# Mutating a minibinder against a Ruminococcus thioredoxin family protein

The target is a thioredoxin family protein from Ruminococcus.

Target sequence: MLLLPVIEIRGNSKEIFNNKDLYIVDFYASWCNPCKILLPTIEEVGRKENITIYKCNIDDNTELTKNFHIMSVPTLVFVKDGQEMKRLSGVHSKDEILTEYYSLRDSEL

Starting binder: EVEFDFNGLTIRMAIELKGGTYRVNADVVDARGRTPNFAMFVPADDLADSEDDVEARLKDILLEQLRTDYGFEDLELQ

Computed backbone of the complex, before any changes:
């Protein structure tokens, strides 16, 4: 079975909070040009590093977006055990994203 | 479209209201500086009873975001 590490969230799904591992939530919008620039990077990070990334369209997930207090896109939120650990606003490189991810993962040990 | 100065840079803010949400894009007019790599959005309900100038409120929110997330030290030349 193929695993899809980049997963689109719909309908304000709260099931992402059942995931107790470290993951990333990518808040984006279809009208957001910087989000389109970031998209290839997100797919590469998810696929090549096997990092779970939930894509959250702010127009389709208004309650979840409000609960995280998102006011700009793209915004990457790093979540562990259902709790926000860090966020990166704006377009970032693969190296910047991986540095933050592995720093948080390593600090758990 | 609104222009204003922030820390020596001229920022151009473009506003669109669609689906009950203000969509805001910002650019640095002098292209020499890095353009902020984000778009902002504010639900119109958060600005209810627009007795206040909506453009001024959106500007204040944008400036808060720039101070919090990027600061001018984070806006690098490309």
């Amino acid at each position: 079975m193929l695993l899809l590490p980049v997963i689109e969230i719909r309908g304000n799904s709260k099931e992402i909070f059942n995931n107790k591992d470290l993951y990333i939530v990518d808040f984006y919008a279809s009208w957001c040009n910087p989000c389109k620039i970031l998209l290839p990077t997100i797919e590469e990070v998810g696929r090549k590093e096997n990092i779970t990334i939930y894509k959250c369209n702010i127009d389709d997930n208004t309650e979840l977006t409000k609960n995280f207090h998102i006011m700009s896109v793209p915004t990457l939120v790093f979540v562990k055990d259902g709790q926000e650990m860090k966020r990166l606003s704006g377009v970032h490189s693969k190296d910047e994203i991986l540095t933050e991810y592995y720093s948080l993962r390593d600090s758990e040990l | 479209e609104v222009e204003f100065d922030f820390n020596g840079l001229t920022i151009r803010m473009a506003i669109e209201l669609k689906g009950g949400t203000y969509r805001v894009n910002a650019d640095v007019v002098d292209a020499r500086g890095r353009t902020p790599n984000f778009a902002m959005f504010v639900p119109a309900d958060d600005l209810a009873d627009s007795e206040d100038d909506v453009e001024a409120r959106l500007k204040d929110i944008l400036l808060e975001q720039l101070r919090t997330d990027y600061g001018f030290e984070d806006l690098e030349l490309q």

All structures and binding effects described here are computed, and none has been tested experimentally.

## Variant 1

In the starting binder, our first reference, A39 rests against target W31 and C32 and shares a backbone hydrogen bond with target V73, while helix residue D69 touches target S89. What does A39R + D69F do?

Predicted affinity falls sharply, and no reliable binding arrangement emerges. Arginine may suit the nonpolar patch poorly, though either mutation could be responsible.

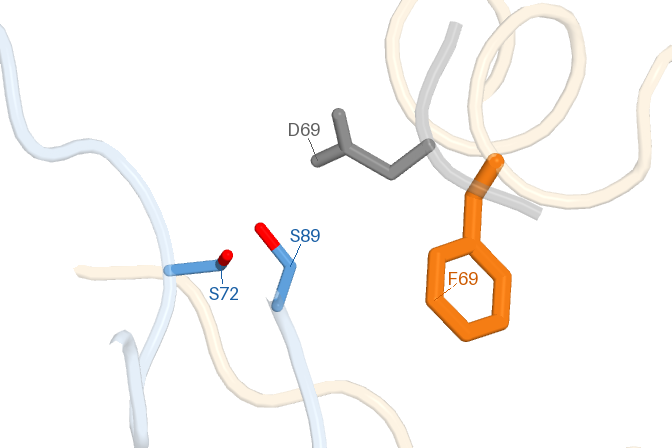
D69F overlaid on the reference pose near target S72 and S89, with the old side chain gray, the new one orange and target residues blue. Only one of the repeated predictions is pictured each time, with dashes for its possible hydrogen bonds; the text follows the consensus of the predictions, so the two can differ.

## Variant 2

Binder A39 lies on strand 4 against target W31 and C32, and binder Q65, on helix 2, grazes target M71 and S72. How does A39L + Q65S fare?

It is predicted to diminish binding. The binder's placement becomes uncertain, perhaps because branched leucine crowds the backbone pairing.

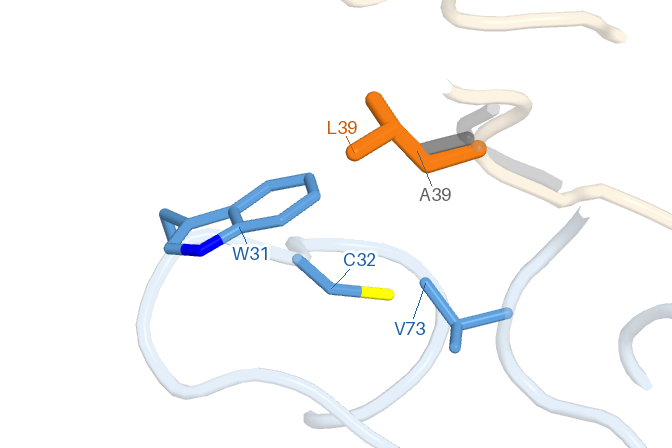
A39L beside target W31, C32 and V73.

## Variant 3

Next to binder A39 and its patch on target W31 and C32, binder M40 brushes target W31, M71 and S72. What follows from A39M + M40V?

Predicted affinity holds about level, and the reference stays. M39 keeps alanine's contacts and adds target P34, V40 remains peripheral, and binder Q65 settles against target S72. Flexible methionine may adapt to the available space.

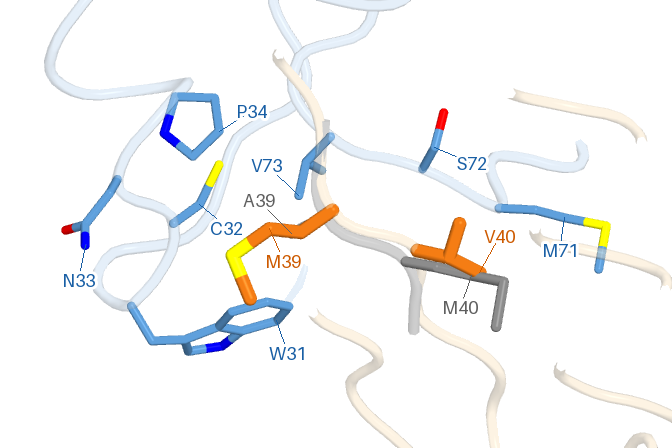
A39M + M40V with target W31, C32, P34, M71 and S72.

## Variant 4

Binder A39 meets target W31, C32 and V73, and binder D69 meets target S89. What about A39M + D69A?

The modelled interaction is essentially unchanged, so neither mutation is kept. M39 again reaches target P34, while A69 has no lasting contact, suggesting that the aspartate contributes little.

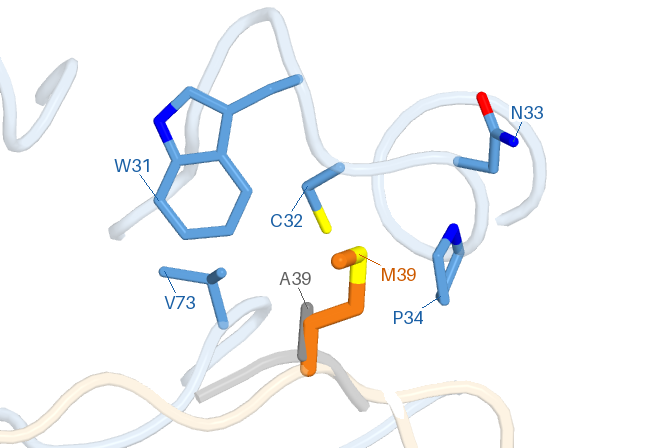
A39M near target W31, C32, P34 and V73.

## Variant 5

Binder A39 faces target W31 and C32, whereas binder V54, on helix 2, has no regular target partner. How does A39F + V54A compare?

The pair is predicted to destabilize the complex, leaving no dependable pose. A rigid ring may fit poorly at 39, or the helix may miss its valine.

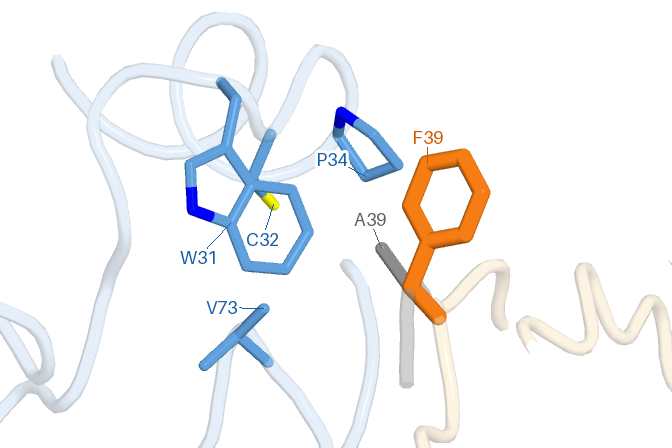
A39F beside target W31, C32, P34 and V73.

## Variant 6

Binder R23, on strand 3, forms a salt bridge with target D59 and, like binder A39, leans on target W31. What happens with R23Y + A39L?

The modelled interaction gets weaker. The new contacts are unresolved, but tyrosine cannot form the salt bridge, and leucine may add crowding.

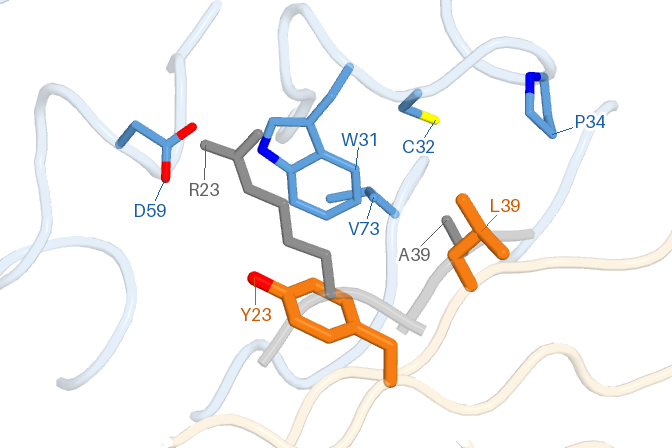
R23Y + A39L with target W31, C32, D59 and V73.

## Variant 7

Binder F41 nestles among target W31, I58, T65, I70, M71 and S72, pairing its backbone with M71. Binder Q65 skims target M71 and S72. Where does F41Q + Q65E lead?

Predicted affinity falls, and the binder has no clear placement. Polar glutamine is probably a poor substitute in this largely hydrophobic pocket, although its effect is not isolated.

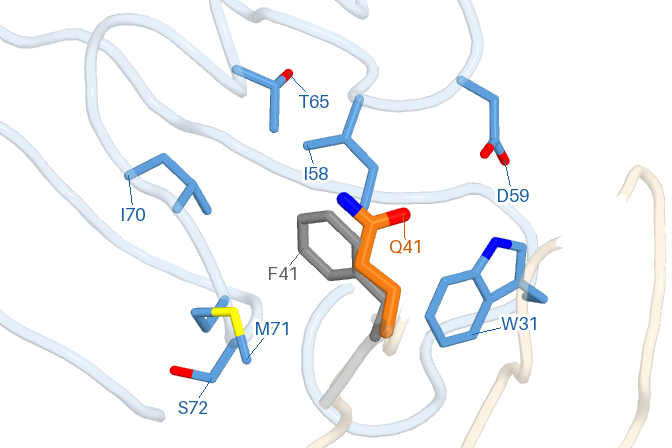
F41Q among target W31, I58, T65, I70 and M71.

## Variant 8

Binder R23 engages target W31 and D59, while binder M40 lightly meets target W31, M71 and S72. What comes of R23P + M40F?

It is predicted to diminish binding greatly, with no trustworthy pose. Proline removes both the positive charge and a backbone hydrogen bond donor, which could disturb strand 3.

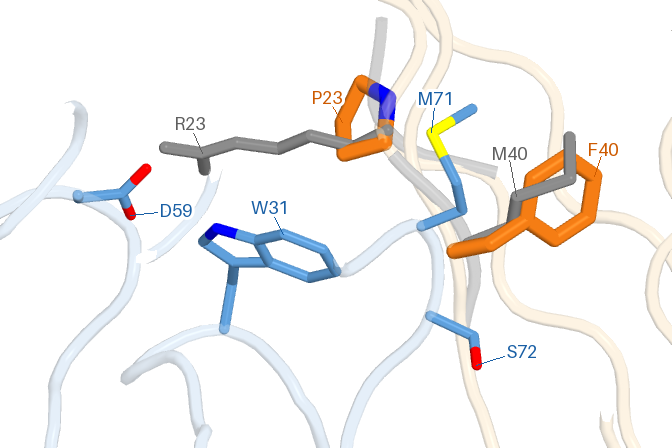
R23P + M40F near target W31, D59, M71 and S72.

## Variant 9

Binder R23 pairs with target D59, and binder F41 fills the pocket by target I58 and I70. How does R23E + F41Y perform?

The modelled interaction gets much weaker, and its geometry is uncertain. Glutamate may repel target D59, and tyrosine's hydroxyl may be costly to bury.

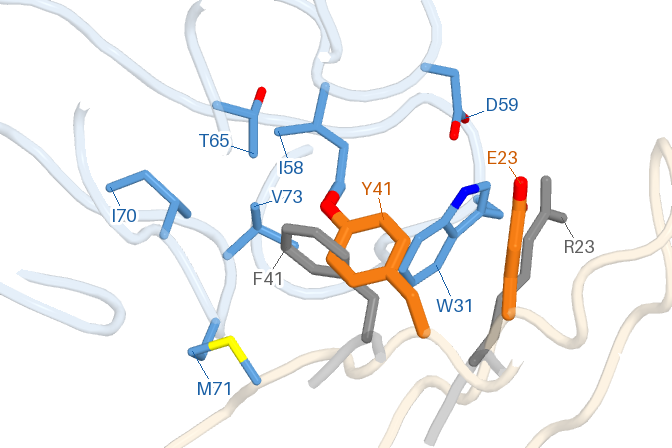
R23E + F41Y with target W31, I58, D59 and I70.

## Variant 10

Binder R23 and A39 both touch target W31, and they bond to target D59 and V73 respectively. What does R23Y + A39E bring?

It is predicted to destabilize the complex severely. No contacts can be assigned with confidence, but losing a salt bridge while placing charge against a nonpolar surface is a plausible cause.

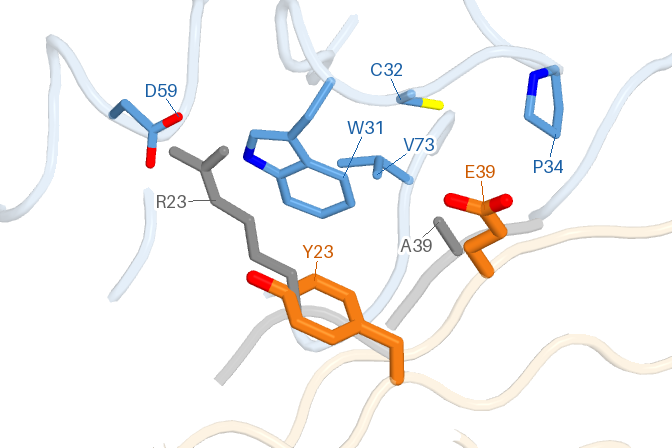
R23Y + A39E beside target W31, C32, D59 and V73.

## Variant 11

Binder N37, on strand 4, touches target V91 and pairs with its backbone. Binder R57, on helix 2, has no persistent target contact. What happens with N37M + R57A?

Predicted affinity rises, and this variant becomes the reference. M37 loses the hydrogen bond and only grazes target P34, G90 and V91, while A57 stays clear. However, binder N25 gains a hydrogen bond to the backbone of target W31, and binder P36 now meets target N33 and P34. The benefit may come from a shift in how the binder sits.

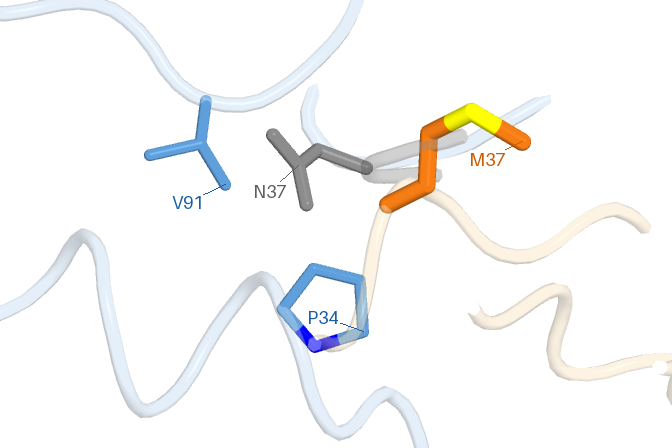
N37M near target P34 and V91.

## Variant 12

Binder M37 skims target P34, G90 and V91, and binder A39 still meets target W31, C32 and V73. How does M37G + A39L fare?

Predicted affinity falls steeply, with no convincing pose. Glycine may loosen strand 4, compounding any crowding from leucine.

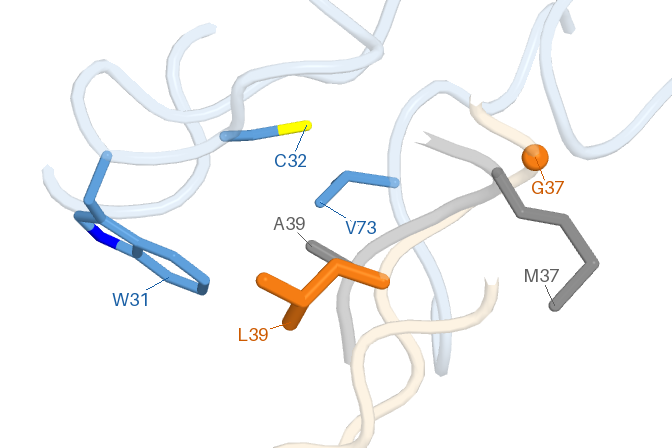
M37G + A39L with target W31, C32 and V73.

## Variant 13

Binder P36 lies against target N33, P34 and I37, and binder A39 against target W31 and C32. What about P36V + A39F?

The modelled interaction gets far weaker, and the binder cannot be placed reliably. As in variant 5, the ring at 39 is a suspect, though valine may contribute.

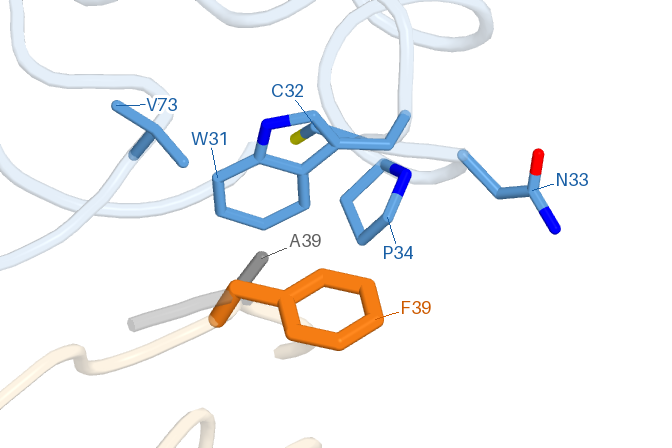
A39F near target W31, C32, N33, P34 and V73.

## Variant 14

Binder P36 contacts target N33, P34 and I37, while binder D60, on helix 2, lacks a steady target partner. What does P36T + D60R do?

It is predicted to boost binding and becomes the reference. Neither new residue holds a target contact, but binder M37 now packs against target P34 and I37, and binder N25 against target N33. Binder F38 loses its packing with target S72, and binder F41 its backbone bond to target M71. Removing proline may let the strand settle differently, although the charge reversal could also matter.

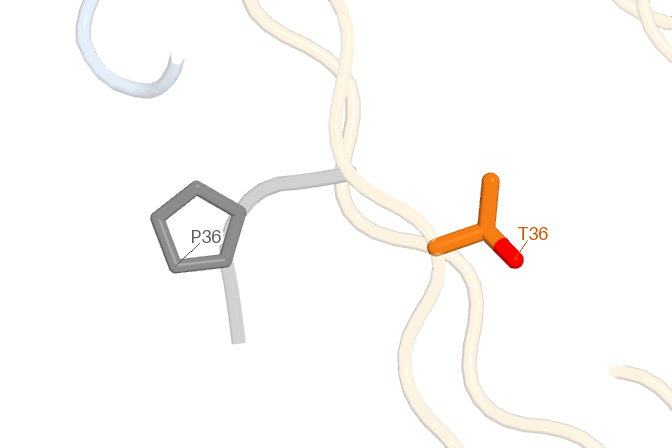
P36T with the old binder overlaid on the new pose and no target residue close enough to draw.

## Variant 15

Binder M37 rests on target P34 and I37, while binder Q65 now touches target M71 and hydrogen bonds to target S72. Where does M37N + Q65E lead?

Predicted affinity falls. N37 keeps target P34 but loses I37, and E65 engages target S72 but loses M71. Binder F38 and F41 regain the contacts lost in variant 14, apparently without making up for the missing hydrophobic packing or the added charge.

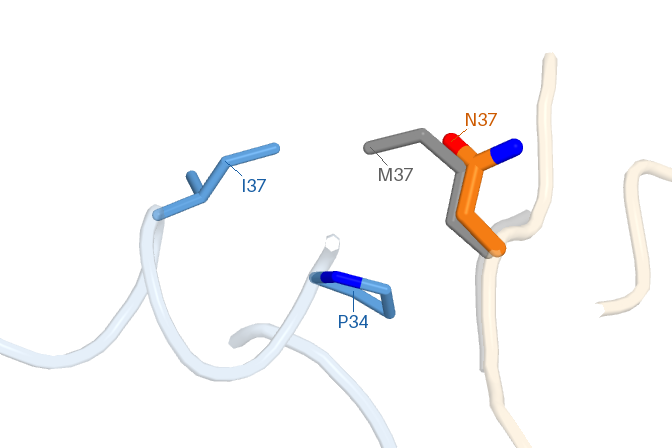
M37N beside target P34 and I37.

## Variant 16

Binder N7 sits in a loop with no regular target contact, and binder M40 brushes target W31, M71 and S72. How does N7Q + M40I compare?

The pair is predicted to stabilize the complex and is carried forward as the reference. Contacts at both positions are unchanged, so they do not explain the gain. Isoleucine's preference for strands might help.

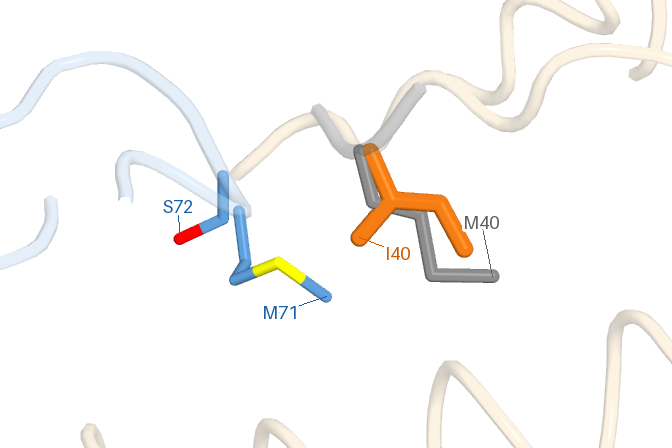
M40I near target M71 and S72.

## Variant 17

Neither E51, in a binder loop, nor V54, in the following helix, consistently touches the target. What comes of E51D + V54P?

Predicted binding stays about the same, and the reference stands. Both positions remain off the interface, which may explain the tolerance.

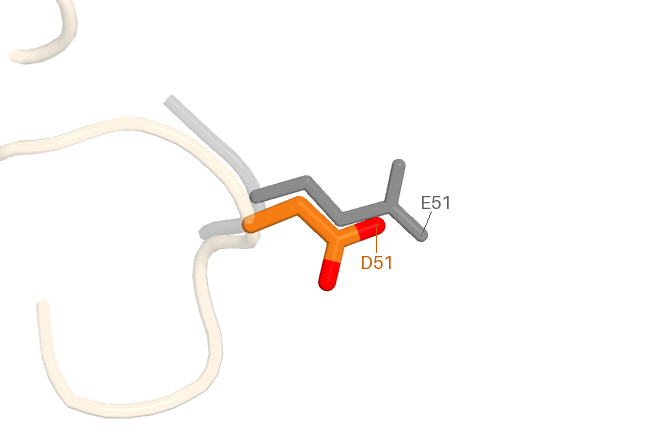
E51D, with no target residue near enough to show.

## Variant 18

Binder A39 meets target W31, C32 and V73. In a binder loop, Y70 lies against target S72, S89 and G90, hydrogen bonding to S72. What follows from A39Y + Y70F?

The modelled interaction gets weaker. Y39 adds target P34, and F70 keeps its packing but loses the hydrogen bond. Binder F41 and Q65 gain hydrogen bonds to target M71 and S72 respectively, and binder D69 reaches target R87. Yet binder R23 loses its salt bridge, and binder N25 its bonds to the target backbone. The ring at 39 may tilt the binder, though the missing hydroxyl could also count.

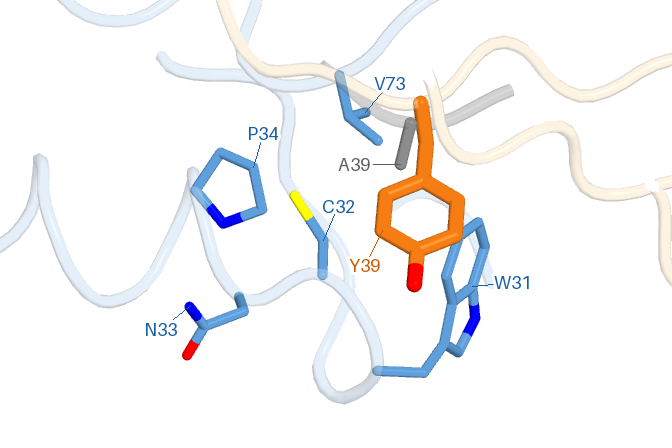
A39Y beside target W31, C32, N33, P34 and V73.

## Variant 19

Binder D5, on strand 1, and V54, on helix 2, make no lasting target contacts. What does D5T + V54P bring?

Predicted affinity hardly moves, leaving the reference in place. Neither new residue engages the target, and although binder I40 now packs against target S72, this seems to add little.

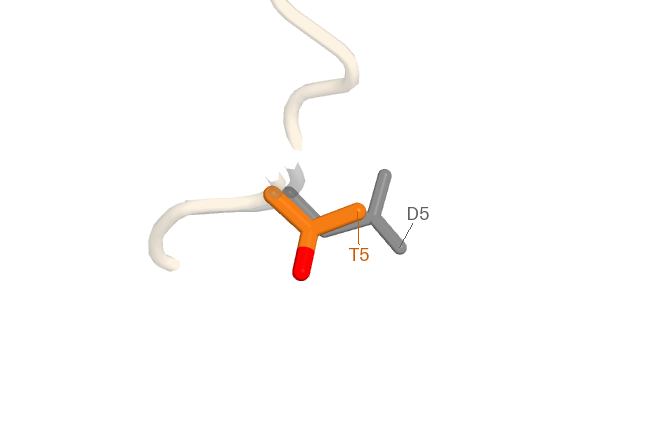
D5T, with no target residue within drawing range.

## What the predictions favor

The best design is variant 16, which carries N7Q + P36T + N37M + M40I + R57A + D60R. It is predicted to bind far better than the starting binder, through a confidently modelled interface.

Final binder: EVEFDFQGLTIRMAIELKGGTYRVNADVVDARGRTTMFAIFVPADDLADSEDDVEAALKRILLEQLRTDYGFEDLELQ

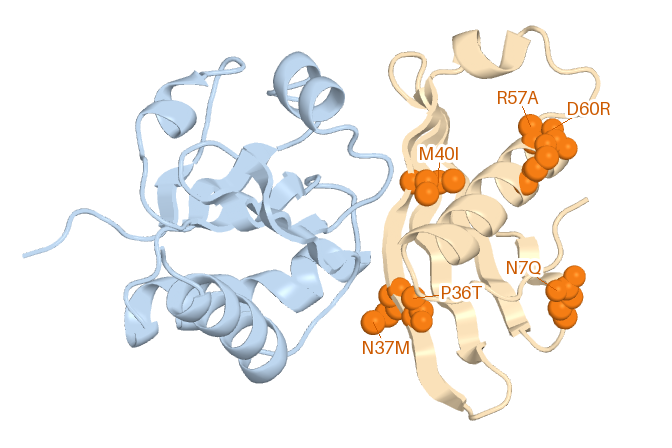
The final complex, with the target pale blue, the binder pale orange and the mutated side chains as orange spheres.

The predictions favor a binder strand with a small residue, A39, paired to the backbone of target V73. On either side, hydrophobic M37 covers target P34 and I37, and aromatic F41 fills the pocket around target W31, I58 and I70. From the binder's adjacent strand, positive R23 pairs with target D59, and polar N25 bonds to the backbone of target W31 and N33. Binder Y70 adds ring packing and a hydrogen bond at target S72.

Because the mutations come in pairs, individual preferences remain inferences. The predictions tolerate methionine at binder position 39 but argue against leucine, aromatic rings or charges there. They also disfavor losing the positive charge at 23, adding polarity at 41, or replacing M37 with glycine or asparagine.